Scientist: A lysine near the N-terminus of our target, UPF0434 protein CMI03_12120, meets a phenylalanine, a tyrosine and a glutamate of the nanobody binder all at once.

The target sequence is: MDKQLLSMLVCPLCKGKLKLDSDAAELLCTFDGLAFPIQDGVPVMLEGEARRMSEEEKLEKAEKAAKPAAQE

The starting nanobody is: EVQLVESGGGLVQPGGSLRLSCAASGFTVYNHFLYWVRQAPGKGLEWVSEISSFSPTPKYPQSVRGRFTISRDNAKNTLYLQMNSLRPEDTAVYYCAKDPGFLYLDEIRIENLVRGQGTLVTVSS

In silico complex, binder last:
Amino acid sequence: MDKQLLSMLVCPLCKGKLKLDSDAAELLCTFDGLAFPIQDGVPVMLEGEARRMSEEEKLEKAEKAAKPAAQE
Amino acid sequence: EVQLVESGGGLVQPGGSLRLSCAASGFTVYNHFLYWVRQAPGKGLEWVSEISSFSPTPKYPQSVRGRFTISRDNAKNTLYLQMNSLRPEDTAVYYCAKDPGFLYLDEIRIENLVRGQGTLVTVSS
Repeated sequence: MDKQLLSMLVCPLCKGKLKLDSDAAELLCTFDGLAFPIQDGVPVMLEGEARRMSEEEKLEKAEKAAKPAAQE
Repeated sequence: EVQLVESGGGLVQPGGSLRLSCAASGFTVYNHFLYWVRQAPGKGLEWVSEISSFSPTPKYPQSVRGRFTISRDNAKNTLYLQMNSLRPEDTAVYYCAKDPGFLYLDEIRIENLVRGQGTLVTVSS
């Protein structure tokens, strides 16, 4: 799946944009705390297959996503 | 630590060929969008090729399509660019580059790619 098709994917819960975590091979919804695995270049966009982030990881990943400084 | 080290540049006559290499460390090439970009004298950066595990087919702009071939060797964590039928307008510093690693896909821009030091390719008689 190319970059254009990947950019069309949204979180199945909130319909929000997804962040690519290249090193982890995941597409993240930081709003719902879901990490969708990418298997052999193909995202698995199913809630039941998503890794759930702990509140600690969700906060960490939101900070890495360059959240507005006002949240610090 | 992320490093990208380009090599293989040099002086070649029009119509000639060169093969560029990019040794990558600090990340796994398989998991990233990888690029060759170039900067001709007095010009801005221009993307030259893109490869990823998300697509079976590498991408090229019209200016190099059919002449340049990007490839990777995941076992060696190395990216390559085979350049054939070189023209004087291909003269540039060539950079190996990768996506920033954690971003929205529509935020990938040539200016925010992580680049190596570059290797000079000169195509001249």

Colleague: That lysine is K3, numbering sequentially along each chain rather than by an antibody scheme. All structures and binding effects here are computed, not measured.

Scientist: What does F102L, in the binder's CDR3, do in the first round?

Colleague: It scores above the start and is carried forward. Phenylalanine lies against target K19, D21, L28, K61 and K64. Leucine keeps K19, D21 and K61, while binder L103 gains contact with target L20. A smaller side chain may let the loop settle better.

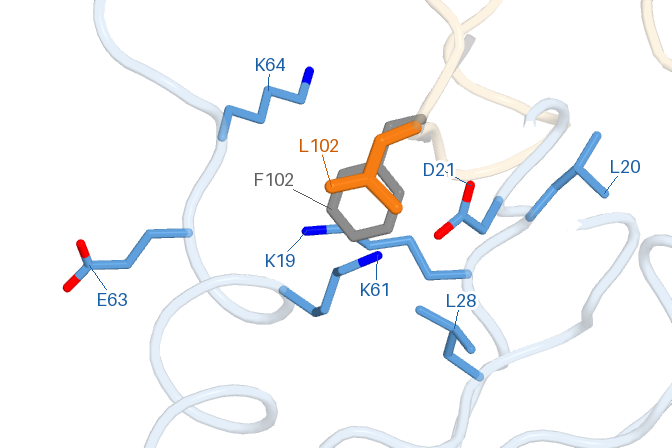
F102L is shown near target K19, D21 and K61, with the old side chain gray, the new one orange and target residues blue. Each close-up shows one of several predicted models, with close polar atoms joined by dashes; some don't hold up in repeat predictions, and the text doesn't count them.

Scientist: And Y104Q, further along that loop?

Colleague: Predicted affinity is lower, so tyrosine stays. Its ring spans target K17, L18 and K19, whereas glutamine reaches only K19. Binder Y35 also loses its hydrogen bond to target K3, and binder L102 its contact with K19. A broad ring probably suits the lysines' hydrocarbon stems.

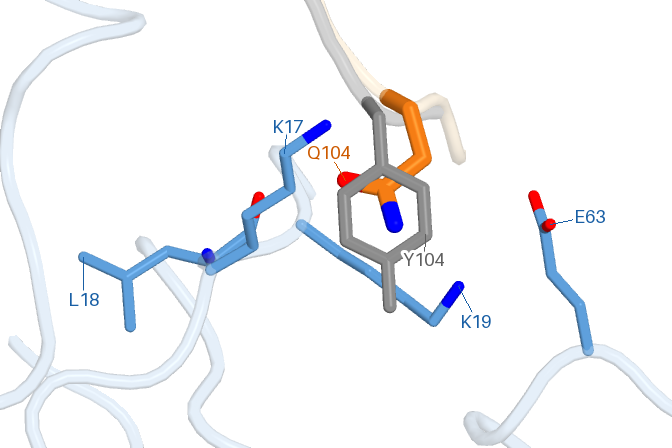
Y104Q is shown with target K17, L18 and K19.

Scientist: How does L103V fare?

Colleague: It is predicted to stabilize the complex and is kept. Valine gives up leucine's packing against target L20 but preserves the backbone hydrogen bond to it. The contacts don't explain the gain, though a beta-branched residue may favor the extended backbone used in such pairing.

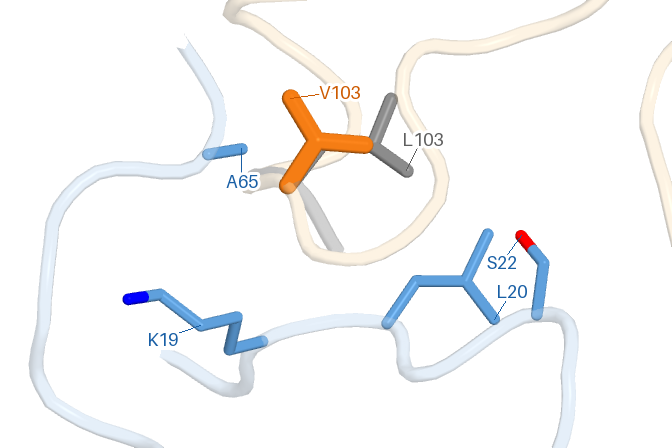
L103V appears beside target K19, L20 and S22.

Scientist: What about L105I?

Colleague: Predicted affinity is higher, and isoleucine joins the best design so far. Both isomers rest against target K3, L6, S7 and L20, so any difference in fit to this largely hydrophobic patch is subtler than the contacts reveal.

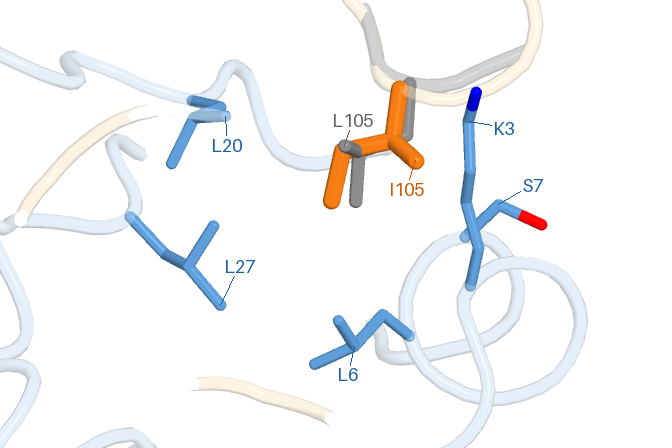
L105I is drawn with target K3, L6, S7 and L20.

Scientist: What happens with P100L, also in CDR3?

Colleague: It scores below the best design so far and is dropped. Proline has no lasting target contact, and leucine only grazes target A65 and K67. Proline may matter by restraining the loop.

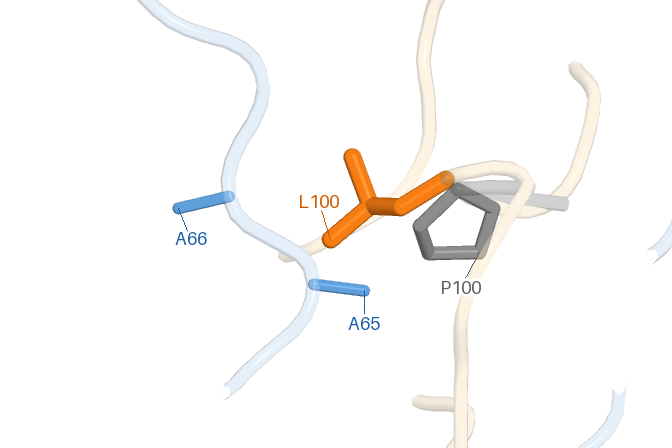
P100L is shown near target A65 and A66.

Scientist: And F33H, in CDR1?

Colleague: Predicted affinity is far lower. Phenylalanine sits against target K3 and L20, while histidine merely brushes these and L6. Binder G101 loses its backbone hydrogen bond to target S22, although binder F54 and S55 gain contacts with target L20 and D2, respectively. The smaller, more polar ring seems a poor cover for this surface.

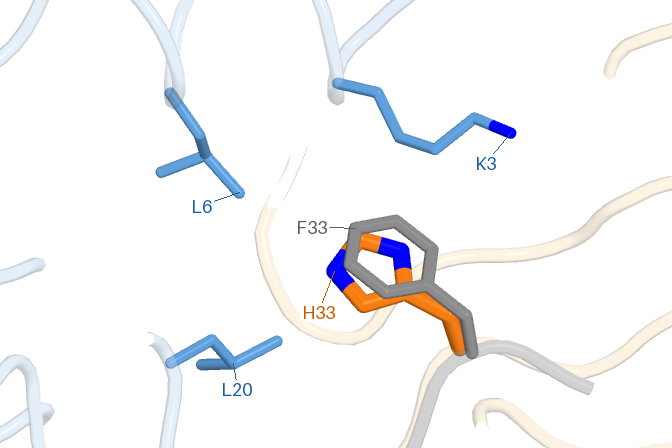
F33H appears with target K3, L6 and L20.

Scientist: How does the round with P100I go?

Colleague: The mutation is predicted to destabilize the complex. Isoleucine reaches target P68, where proline has no steady partner. As with leucine, the added contact apparently cannot replace proline's hold on the loop's shape.

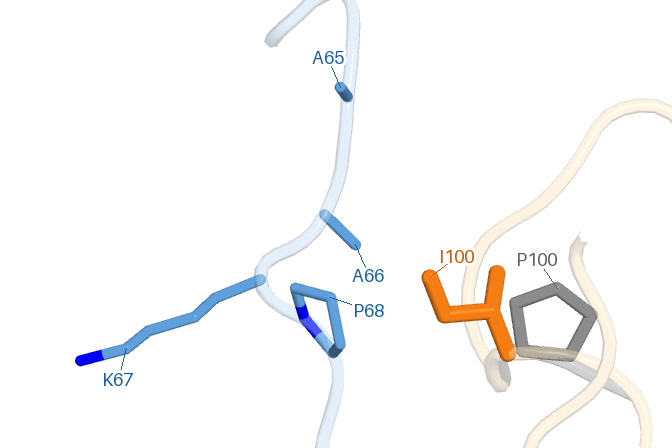
P100I is drawn near target A65, K67 and P68.

Scientist: What does Y30G do in CDR1?

Colleague: It scores below the best design so far. Tyrosine lightly touches target D40 and G41, and glycine loses that touch, though binder L102 gains target K64. Lost reach or a looser loop could be responsible.

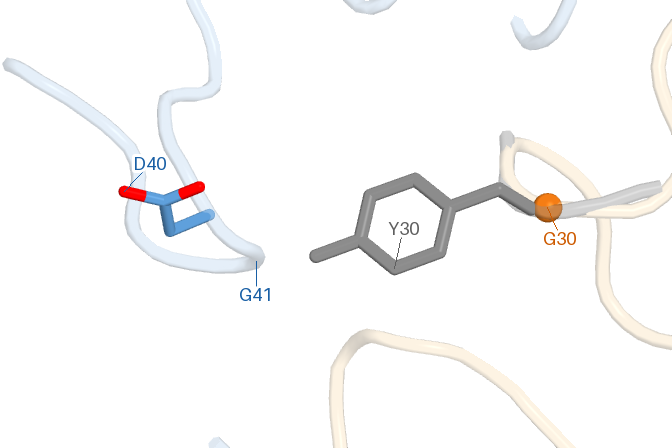
Y30G is shown with target D40 and G41.

Scientist: And S53G, in CDR2?

Colleague: Predicted affinity is lower. Serine skims target D40 and G41, glycine only G41, while binder F54 gains contact with target L20. These small shifts explain little, but glycine's flexibility may carry a cost.

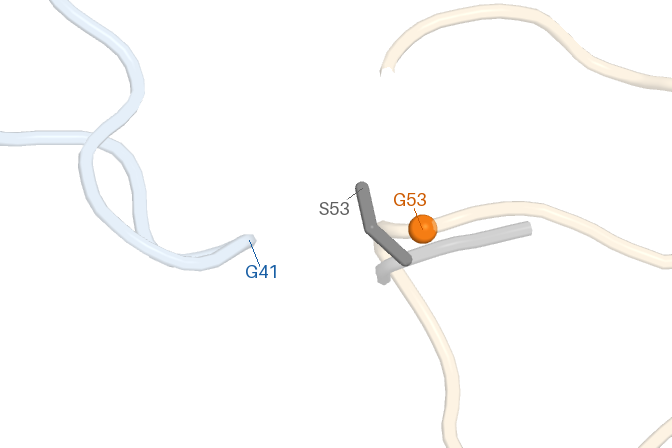
S53G appears beside target G41.

Scientist: What comes of L102P?

Colleague: It is predicted to destabilize the complex. Proline keeps leucine's contacts with target D21 and K61 but loses K19, and the backbone bond from binder G101 to target S22 disappears. The ring may constrain the backbone unfavorably here.

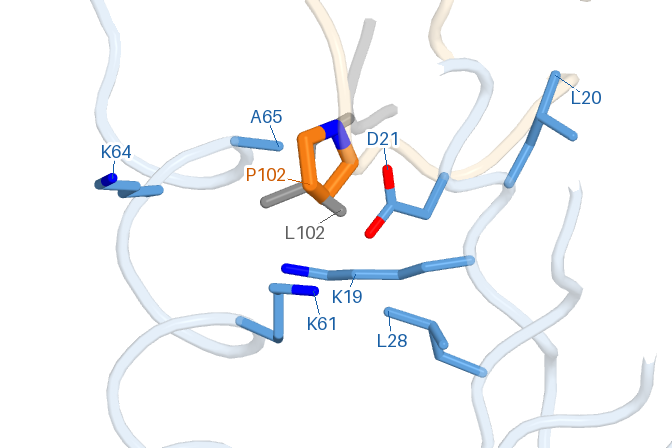
L102P is drawn with target K19, D21 and K61.

Scientist: How about F33I?

Colleague: That scores below the best design so far. Isoleucine retains target K3 but loses L20. Taken with histidine, this suggests that the position needs both hydrophobicity and phenylalanine's reach.

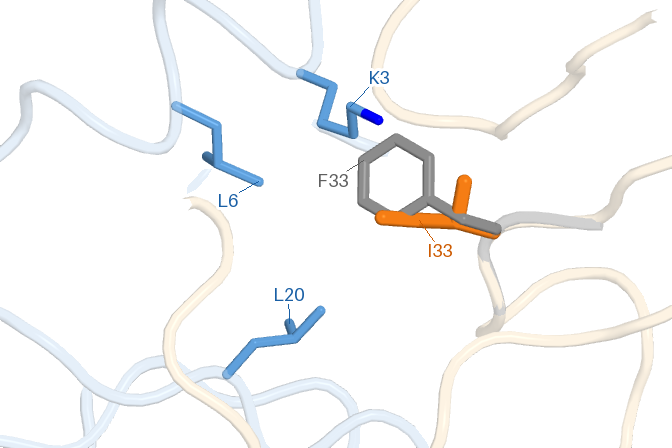
F33I is shown beside target K3, L6 and L20.

Scientist: And L102N?

Colleague: Predicted affinity is lower, so leucine remains. Asparagine still contacts target K61, adds a hydrogen bond to its backbone, and pairs its own backbone with target L20. However, leucine's contacts with target K19 and D21 go, as does binder G101's bond to target S22. Proline also loses K19 and that bond, so these may outweigh the additions.

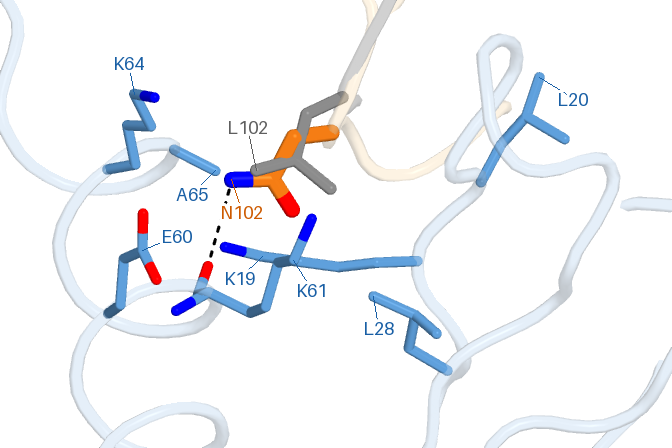
L102N appears with target K19, L20 and K61.

Scientist: What is the result for Y30V?

Colleague: It scores below the tyrosine version. Like glycine, valine loses the light contact with target D40 and G41. Since valine is much less flexible than glycine, lost reach is the likelier shared cause.

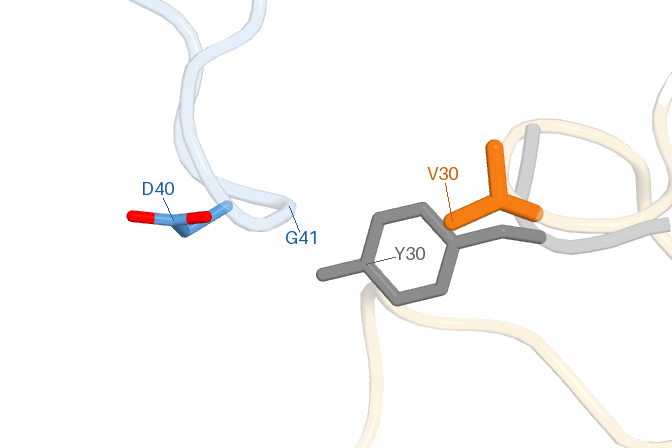
Y30V is drawn near target D40 and G41.

Scientist: What does I108W do in CDR3?

Colleague: It is predicted to destabilize the complex greatly. Isoleucine contacts target K3, and tryptophan adds L20. Binder F54 also gains L20, and binder S55 and K59 settle against target D2. Yet K3 loses its hydrogen bond with binder Y35 and its salt bridge with binder E50, and binder G101's bond to target S22 breaks. The bulky ring probably crowds the lysine away from its polar partners.

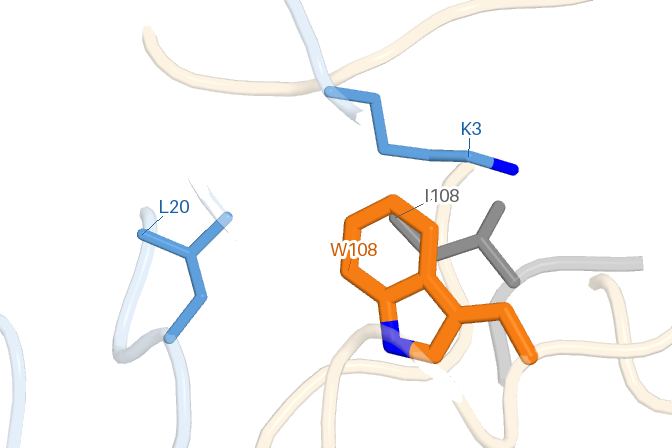
I108W is shown with target K3 and L20.

Scientist: And N31H, in CDR1?

Colleague: It scores above the best design so far and takes its place. Asparagine only brushes target S22, D23 and A25. Histidine rests against A25, and binder Y30 now makes firmer contact with target D40. The ring may help seat this edge of the loop.

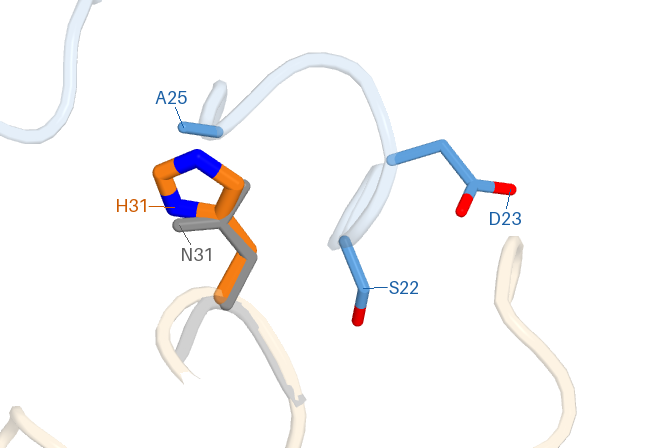
N31H appears beside target S22, D23 and A25.

Scientist: How does I108D compare?

Colleague: Predicted affinity is far lower. In this design isoleucine just grazes target K3, while aspartate forms a salt bridge with it, so the contacts alone don't explain the drop. K3 already pairs with binder E50, and another acid may repel that glutamate or be costly to strip of water.

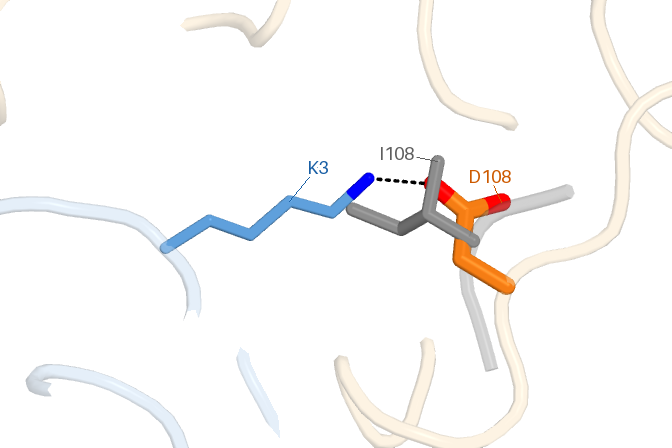
I108D is drawn with target K3.

Scientist: What about H31L?

Colleague: It scores far below the histidine version. Steady contact with target A25 gives way to glancing contact with S22 and A25, and binder Y30 loses its hold on target D40. A flat, polar ring seems to suit this edge better than a branched hydrocarbon.

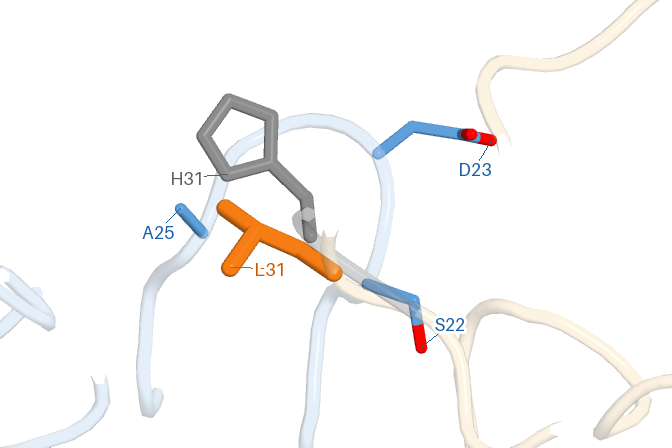
H31L is shown near target S22, D23 and A25.

Scientist: And I105L?

Colleague: Restoring leucine is predicted to destabilize the complex. Target K3, L6, S7 and L20 remain in contact, again leaving the cause unclear, but the preference for isoleucine agrees with the earlier round.

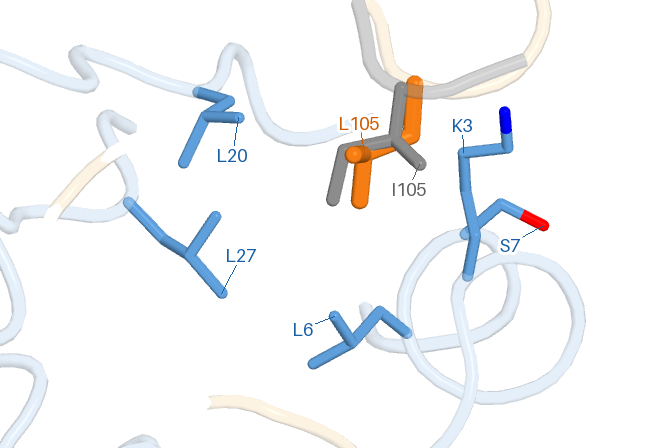
I105L appears with target K3, L6, S7 and L20.

Scientist: Which design is best overall?

Colleague: The one carrying N31H+F102L+L103V+L105I, which scores far above the start and has a confidently predicted interface.

Its sequence is: EVQLVESGGGLVQPGGSLRLSCAASGFTVYHHFLYWVRQAPGKGLEWVSEISSFSPTPKYPQSVRGRFTISRDNAKNTLYLQMNSLRPEDTAVYYCAKDPGLVYIDEIRIENLVRGQGTLVTVSS

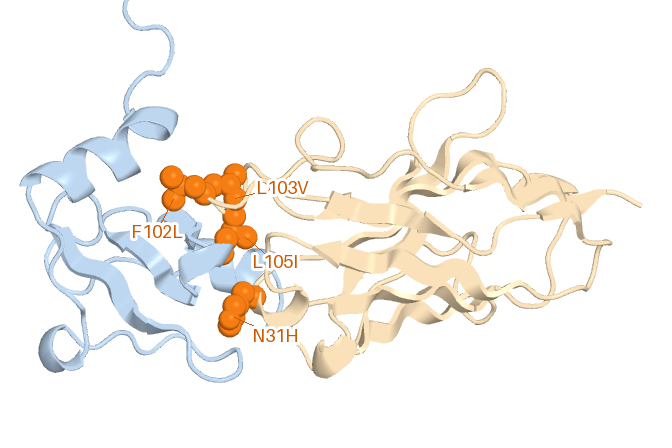
The whole final complex is shown with the target pale blue, the binder pale orange and side chains that differ from the start as orange spheres.

Scientist: So what does this target want from a binder?

Colleague: The predictions favor surrounding target K3 with hydrophobic contact from binder F33 and I105, which also cover target L20, and polar contact from binder Y35 and E50. Binder F54 covers target L6, I38 and G41, while binder D106 and E107 pair with target K17, though no round varies these three, Y35 or E50.

In CDR3, they favor backbone bonds from G101 and V103 to target S22 and L20, with proline at 100, leucine at 102, beta-branched side chains at 103 and 105, and tyrosine's broad ring at 104. In CDR1, they favor tyrosine at 30, histidine at 31 and a large hydrophobic ring at 33.

They disfavor glycine at binder 30 or 53 and, most strongly, histidine at 33, leucine at 31, and tryptophan or aspartate at 108. Added contacts tend not to pay when the existing bonds to target K3 or S22 are lost.